A threonine, able both to hydrogen-bond and to pack through its methyl group, sits in a loop between two strands of the target, a TonB-dependent receptor from Cytophagales. The binder is an antibody Fv with a heavy chain (HC) and a light chain (LC), each numbered sequentially. All structures and binding outcomes here are computed predictions, not measurements.

Target: MKKQFLFTLFFAFFFAAMSQIQAQSRTVSGTVKDYEGKALQGITVQIKGTTMGAGTNANGGFKMKAGIGVLLVFSKKGFITEEVAIGNKTQIDVTMYPDTRKGKRKRKKAMKKKK

Starting binder: VH: QVQLQESGPGLVKPSETLSLTCTVSGGSVSDSYYGWGWIRQPPGKGLEWIGSIYLGGGIDYNPSLKSRVTISVDTSKNQFSLKMNSMTAADTAVYYCARQEVYIDPENPPPLHYLLDYWGQGTLVTVSS VL: QSALTQPPSVSGAPGQRVAISCTGSSANIGEGSIIHWYQQLPRTAPKLLIYGKDKRPSGVPDRFSGSQSGTSASLVITGLQPEDEADYFCQSFDPSSAVLVFGTGTKVTVL

Co-folded model of the target and the binder:
Amino acid sequence: MKKQFLFTLFFAFFFAAMSQIQAQSRTVSGTVKDYEGKALQGITVQIKGTTMGAGTNANGGFKMKAGIGVLLVFSKKGFITEEVAIGNKTQIDVTMYPDTRKGKRKRKKAMKKKK
Amino acid sequence: QVQLQESGPGLVKPSETLSLTCTVSGGSVSDSYYGWGWIRQPPGKGLEWIGSIYLGGGIDYNPSLKSRVTISVDTSKNQFSLKMNSMTAADTAVYYCARQEVYIDPENPPPLHYLLDYWGQGTLVTVSS
Amino acid sequence: QSALTQPPSVSGAPGQRVAISCTGSSANIGEGSIIHWYQQLPRTAPKLLIYGKDKRPSGVPDRFSGSQSGTSASLVITGLQPEDEADYFCQSFDPSSAVLVFGTGTKVTVL
């Protein structure tokens, strides 16, 4: 009986926490640049699993509404798609790499350095 | 050049489920930049968007059809599919698959806009007893 | 439910100019909408003809042009040719409902 009550309370708390996460939507912004620091205009930034998102402007800047813990997908033809888990962050800056042999090599090197 | 081809039955009985598949060549359904959509056109009538899917399970449906439509992707076969339940005579149409591309207005980029840049040939589906 | 409104038909003689209107409202497609156009030749699939209000994909002749002001757009065909006889559809995306919206379609007849 006490174990069933604790298990039921845990499920109720879990569903309540899930509801709070889904209801929290706030402004997320940032910049997108290539590996040489050049601003990338026309990058598509989408919440993974939706069509909701924004494009980057001439300064590589974007601004959009997003909930806590979503995955943002950064894409453009000719570039390696980047997925970023944002957690609680509201400022997201991304470096993108051309889908070329050189770009892949630069990206691989950069990913090792971050570890 | 990307190409799309619909396949499936041309005749469906009332109340049954339509199942269509679109085979993609010259491109990949796994490319997260693109969406993959279904559109229909009753004979002599206009175009109606049914829904579109992105890799990772993001799906949008026409609200008027949402209750009876399912779109899915099979990345191993480079295909995406449409299921539509409870077919009626009003569902008789040519069904098209298409690739969905994003357009970003360079003067006002925050909103995303969508278009359909490549279409399959279409397949006629008739709903009849 | 809501569609973009187009005239059902327009006609012209070879060499003439025809224009096709596409009209929405802020209630059904929102301000800042972007209109694209498709050509559907008889018994064929639609083909993207004009995108982003006024841009032509590679392979579309320059006698096709588009323009847009607010939720009203126009497709113009100059130097009308017999192969331009087709149905023409405008299209937008409504971000509030995540719906692609097509126009009612216009049949162009070459006399």

Each step makes one or two swaps in the template, the best design so far. The first template has no reliable modelled pose, so its contacts are unknown.

## Step 1: Two glycines

Suppose HC Gly56Pro/Gly57Lys goes into CDR-H2. What happens to binding? Predicted binding stays about the same, and the template is kept. Replacing flexible glycines should stiffen the loop, but the pose remains uncertain.

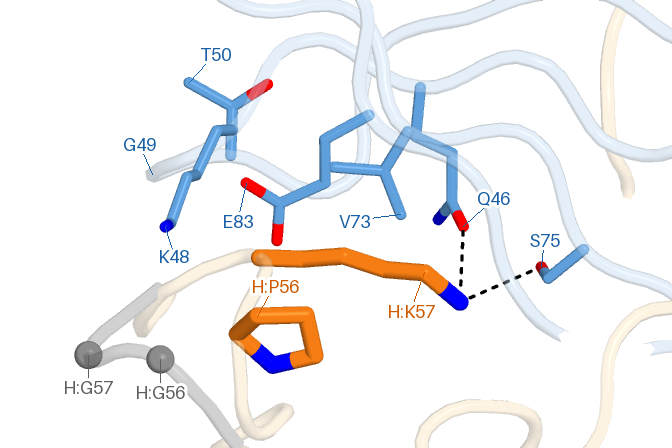
HC Gly56Pro/Gly57Lys near target Gln46 and Lys48 to Thr50, with the old binder laid onto the new pose, old side chains gray, new ones orange and target residues blue. The close-ups each come from a single predicted structure, whose polar contacts are dashed; the text goes by what most predictions agree on, which may be fewer bonds.

## Step 2: Acidic side chains

Does HC Asp60Glu/Tyr114Asp, in CDR-H2 and CDR-H3, make the binder stickier? No, it is predicted to be less sticky, and is dropped. An acid lengthens and a ring disappears, but no dependable pose shows which matters.

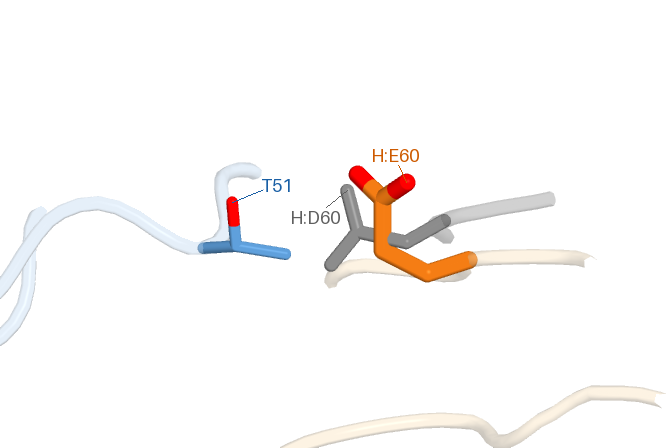
HC Asp60Glu with target Thr51.

## Step 3: Two tyrosines

Does HC Tyr34Met/Tyr114Arg, in CDR-H1 and CDR-H3, enhance binding? No, it reduces predicted binding and is discarded. Losing aromatic surface may hurt, though the pose is still unresolved.

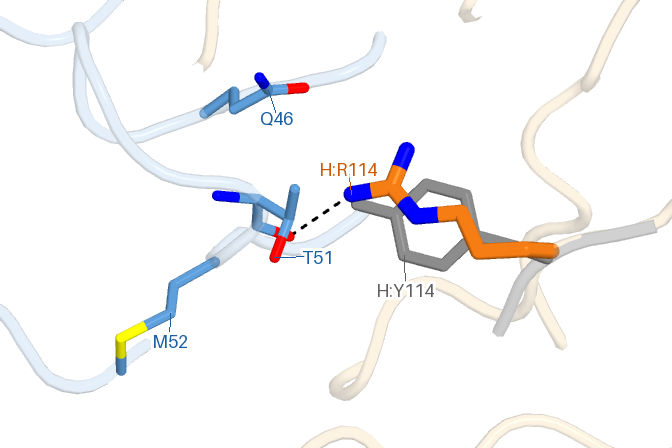
HC Tyr114Arg near target Gln46, Thr51 and Met52, with the old binder laid onto the new pose.

## Step 4: Histidine and aspartate

What does HC Tyr33His/Pro106Asp, in CDR-H1 and CDR-H3, do to binding? It strengthens predicted binding and becomes the template.

A credible pose appears, with HC His33 against target Ser75 and Lys76, while HC Asp106 makes no lasting contact. The smaller ring may fit better, or losing proline may free CDR-H3.

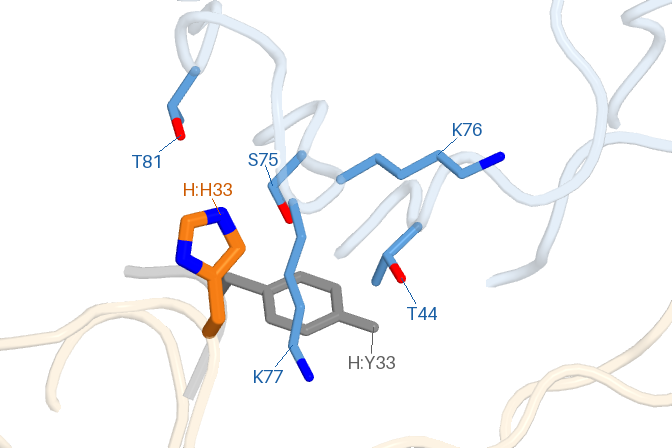
HC Tyr33His with target Ser75, Lys76 and Lys77.

## Step 5: Tryptophan and glutamine

HC His33 rests on target Ser75 and Lys76, and HC Gly58 in CDR-H2 grazes target Gly49 and Thr50. What happens with HC His33Trp/Gly58Gln? Predicted binding decreases, so the template stands.

HC Trp33 meets target Lys77 and HC Gln58 meets target Thr50. The added bulk may explain why the pose shifts, costing hydrogen bonds to target Thr51 and Gly55.

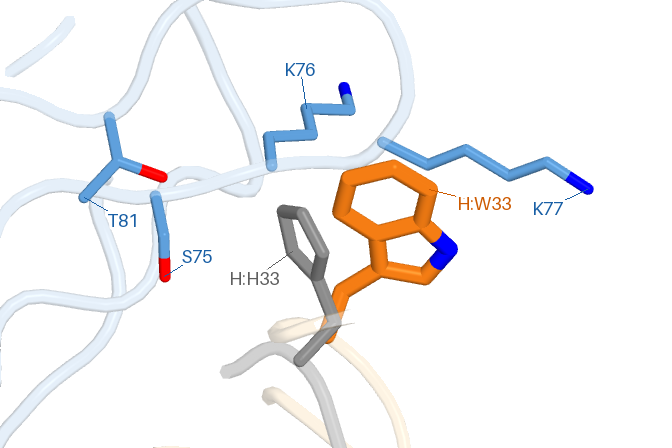
HC His33Trp with target Ser75, Lys76 and Lys77.

## Step 6: Polar residues in CDR-H3

HC Leu112 lies on target Thr44, Gly53 and Ala54. HC Tyr114 hydrogen-bonds to target Gln46 and the backbone of Thr51, on which it also packs. Does HC Leu112Thr/Tyr114Asn make the binder stickier? No, it is predicted to be far less sticky, and is dropped.

The pose becomes unreliable, probably because short polar side chains cannot cover the same surface.

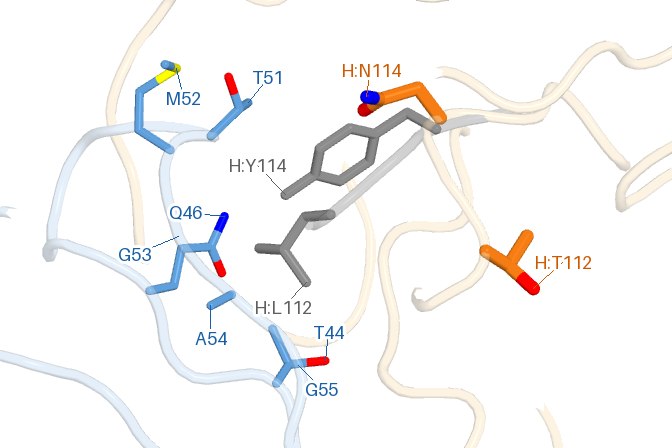
HC Leu112Thr/Tyr114Asn laid onto the template's pose, near target Thr44, Gln46 and Thr51 to Gly55.

## Step 7: Position 60

HC Asp60 hydrogen-bonds to target Thr51. Does HC Asp60Tyr enhance binding? No, predicted binding falls sharply, and the template is kept.

No trustworthy pose remains. In this setting, the aspartate's bond may be needed, or the ring may not fit.

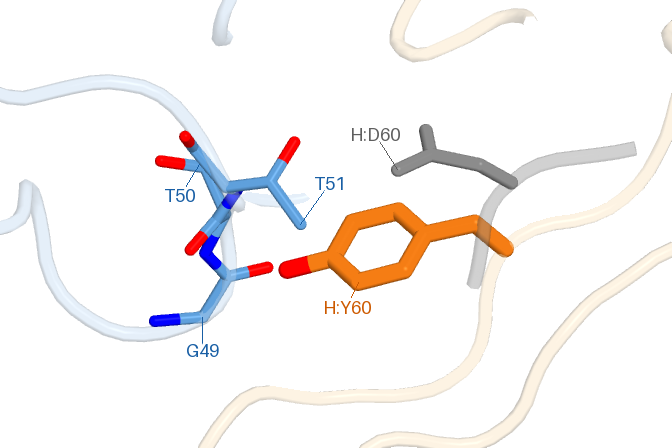
HC Asp60Tyr with target Gly49, Thr50 and Thr51.

## Step 8: Moving a ring

HC Tyr34 hydrogen-bonds to target Lys77, and HC Leu112 covers target Thr44, Gly53 and Ala54. What does HC Tyr34Gln/Leu112Tyr do to binding? It greatly weakens predicted binding and is discarded.

The model cannot place the variant reliably. Losing the lysine bond or crowding the strands could be responsible.

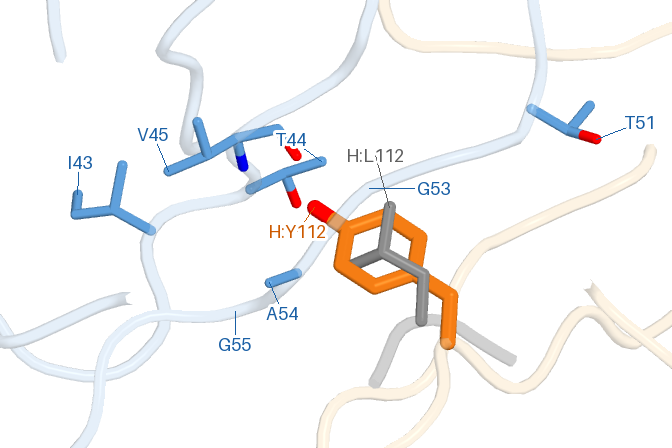
HC Leu112Tyr laid onto the template's pose, near target Thr44, Thr51 and Gly53 to Gly55.

## Step 9: Positions 60 and 110

HC Asp60 bonds to target Thr51. HC Pro110 in CDR-H3 shares a backbone hydrogen bond with target Gly55 and lies along Gly55 to Asn57. What happens with HC Asp60Tyr/Pro110Asn? Predicted binding increases greatly, and this becomes the template.

HC Asn110 packs on target Ala54 and hydrogen-bonds to the Lys63 backbone, while HC Pro109 takes over the bond to target Gly55. HC His33 gains a bond to target Ser75, HC Tyr34 loses its bond to target Lys77, and HC Tyr60 has no stable contact.

Since HC Asp60Tyr alone fared badly, Pro110Asn makes the difference here, probably because its amide donates a hydrogen bond that proline cannot.

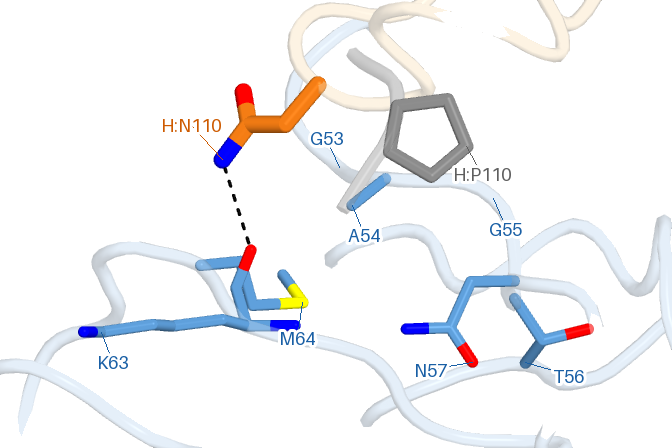
HC Pro110Asn with target Ala54 to Asn57 and Lys63.

## Step 10: Two serines

HC Tyr54 in CDR-H2 and HC Tyr114 both press on target Thr51, and the latter bonds to its backbone and to target Gln46. Does HC Tyr54Ser/Tyr114Ser make the binder stickier? No, it is predicted to be much less sticky, and is dropped.

HC Ser54 only brushes the loop, and HC Ser114 makes no steady contact. LC Pro95 and Ala98 now reach target Thr51, but apparently cannot replace two rings.

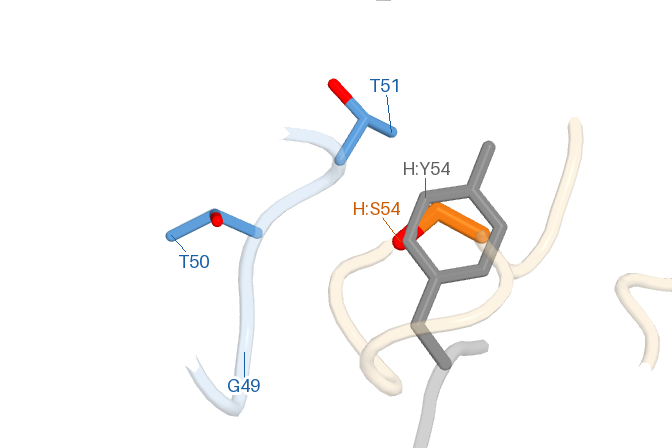
HC Tyr54Ser with target Gly49, Thr50 and Thr51.

## Step 11: Rings in CDR-H3

HC Leu112 touches target Thr44, Gln46, Gly53 and Ala54, while HC Tyr114 links target Gln46 and Thr51. Does HC Leu112Tyr/Tyr114His enhance binding? No, it sharply reduces predicted binding, so the template stays.

HC Tyr112 adds bonds to the target backbone at Met52 and Gly53, and HC His114 still holds target Thr51. Yet both lose target Gln46, the pose shifts, and LC Phe93 leaves target Thr51. The new bonds seem not to repay that displacement.

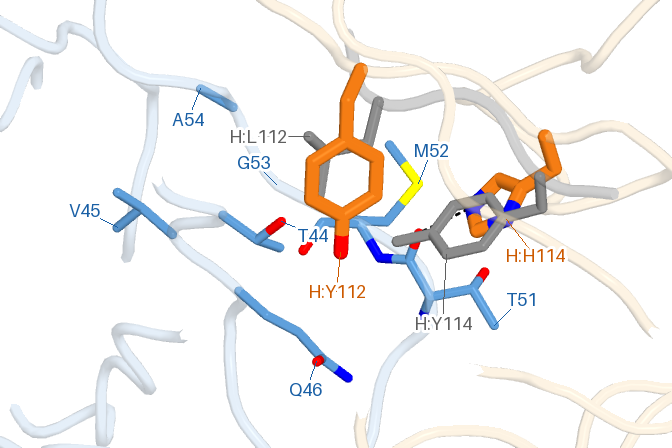
HC Leu112Tyr/Tyr114His with target Thr44, Gln46 and Thr51 to Ala54.

## Step 12: Smaller hydrophobic residues

HC Leu112 spans target Thr44, Gln46, Gly53 and Ala54, and LC Phe93 in CDR-L3 leans on target Thr51. What does HC Leu112Val/LC Phe93Leu do to binding? It greatly weakens predicted binding and is discarded.

HC Val112 keeps target Gly53 and Ala54, adding a backbone bond, but misses Thr44 and Gln46. LC Leu93 hardly reaches target Thr51. Both may be too small.

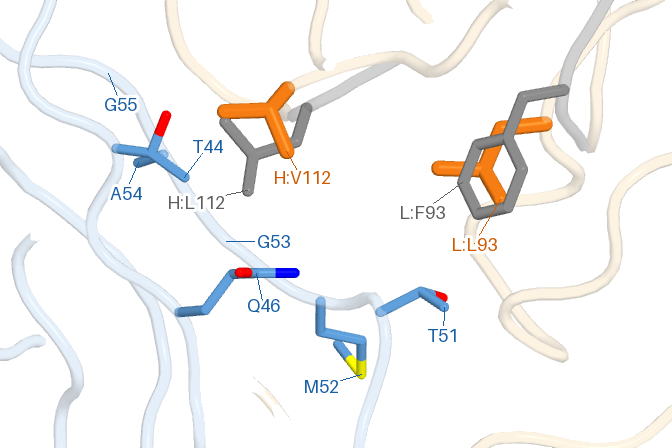
HC Leu112Val/LC Phe93Leu with target Thr44, Gln46 and Thr51 to Gly55.

## Step 13: Position 32

HC Ser32 in CDR-H1 skims target Gln46, Val73 and Thr81. What happens with HC Ser32Ile? Predicted binding increases, and the swap joins the template.

HC Ile32 packs on target Thr81. HC His33 trades its bond to target Ser75 for packing on Lys77, which also forms a salt bridge with HC Glu101. The HC Leu55 backbone bonds to target Gln46. The larger nonpolar side chain probably helps seat the neighbouring loops.

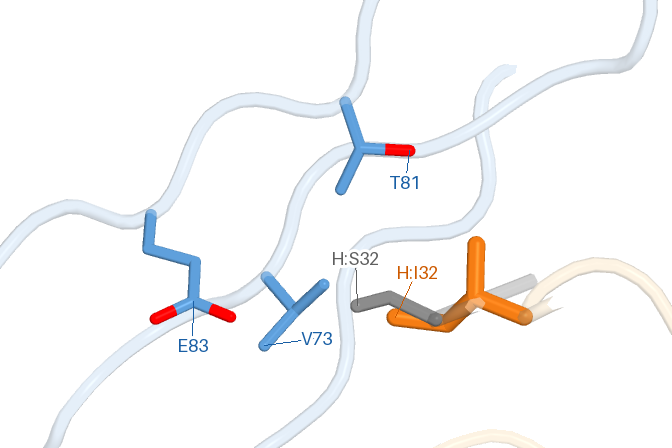
HC Ser32Ile with target Val73, Thr81 and Glu83.

## Step 14: Two light contacts

HC Tyr34 now only grazes target Lys77, and HC Pro111 in CDR-H3 grazes target Gly53. Does HC Tyr34Gln/Pro111Ser make the binder stickier? No, it is predicted to be less sticky, and is dropped.

HC Gln34 has no lasting contact, and HC Ser111 stays marginal. The salt bridge to target Lys77 and a backbone bond to target Gly49 vanish, suggesting that the old residues support their neighbours.

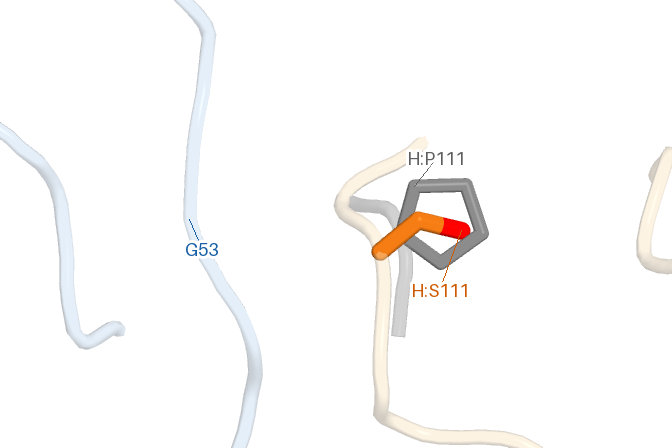
HC Pro111Ser with target Gly53.

## Step 15: Aliphatic residues in CDR-H2

HC Tyr54 packs on target Thr51, and HC Gly58 brushes target Gly49 and Thr50. Does HC Tyr54Ile/Gly58Leu enhance binding? No, predicted binding is about the same, and the template is kept.

HC Ile54 still covers target Thr51, and HC Leu58 packs on target Gly49 and Thr50. Lost CDR-H2 backbone bonds to target Gln46 and Gly49 may offset the added packing.

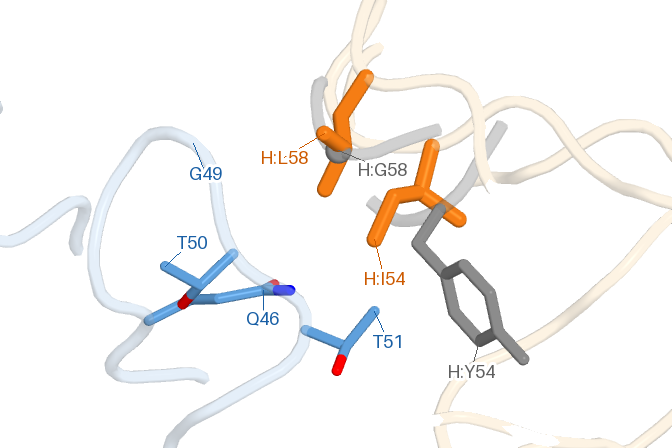
HC Tyr54Ile/Gly58Leu with target Gln46 and Gly49 to Thr51.

## Step 16: Away from the interface

Neither HC Gln100 in CDR-H3 nor LC Pro57 in CDR-L2 has a steady target contact. What does HC Gln100Ile/LC Pro57Ala do to binding? It strengthens predicted binding, and both swaps are kept.

Neither new residue engages the target, and HC Tyr114 loses its bond to the target Thr51 backbone. The contacts do not explain the gain.

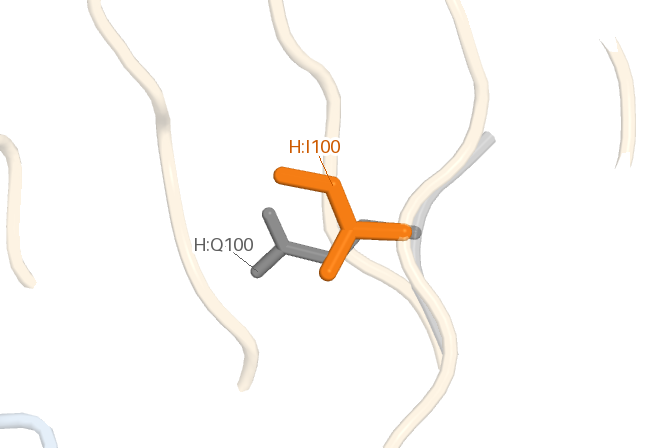
HC Gln100Ile, with no target residue close enough to draw.

## What the target wants

The best design carries HC Ser32Ile/Tyr33His/Asp60Tyr/Gln100Ile/Pro106Asp/Pro110Asn and LC Pro57Ala. It has a confident modelled interface and is predicted to bind far better than the start.

Final binder: VH: QVQLQESGPGLVKPSETLSLTCTVSGGSVSDIHYGWGWIRQPPGKGLEWIGSIYLGGGIYYNPSLKSRVTISVDTSKNQFSLKMNSMTAADTAVYYCARIEVYIDDENPNPLHYLLDYWGQGTLVTVSS VL: QSALTQPPSVSGAPGQRVAISCTGSSANIGEGSIIHWYQQLPRTAPKLLIYGKDKRASGVPDRFSGSQSGTSASLVITGLQPEDEADYFCQSFDPSSAVLVFGTGTKVTVL

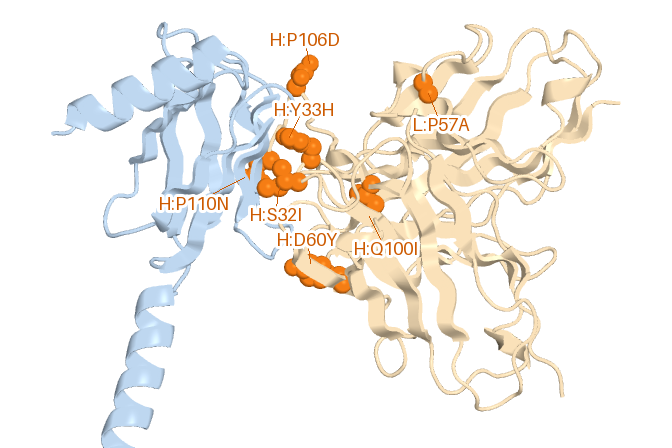
The whole final complex, with the target pale blue, the binder pale orange and side chains that differ from the start as orange spheres.

The predictions favor surrounding target Thr51 with rings and nonpolar side chains: HC Tyr54, Tyr60 and Tyr114, and LC Phe93 and Ala98. Isoleucine also appears workable at HC 54. HC Tyr114 additionally bonds to target Gln46, and HC Leu112 covers target Thr44, Gln46, Gly53 and Ala54. Every variant replacing either residue fared worse, though always with a second swap.

They also favor hydrogen bonds to the target's exposed backbone, from HC Gly56 to Gly49, HC Pro109 to Gly55 and HC Asn110 to Lys63. HC His33 and Tyr34 suit target Lys76 and Lys77. Isoleucine is preferred to serine at HC 32, although its Thr81 contact is not among the final ones.

The predictions argue against shrinking the side chains around target Thr51, against bulkier rings at HC 33 or 112, and against tyrosine at HC 60 without asparagine at HC 110.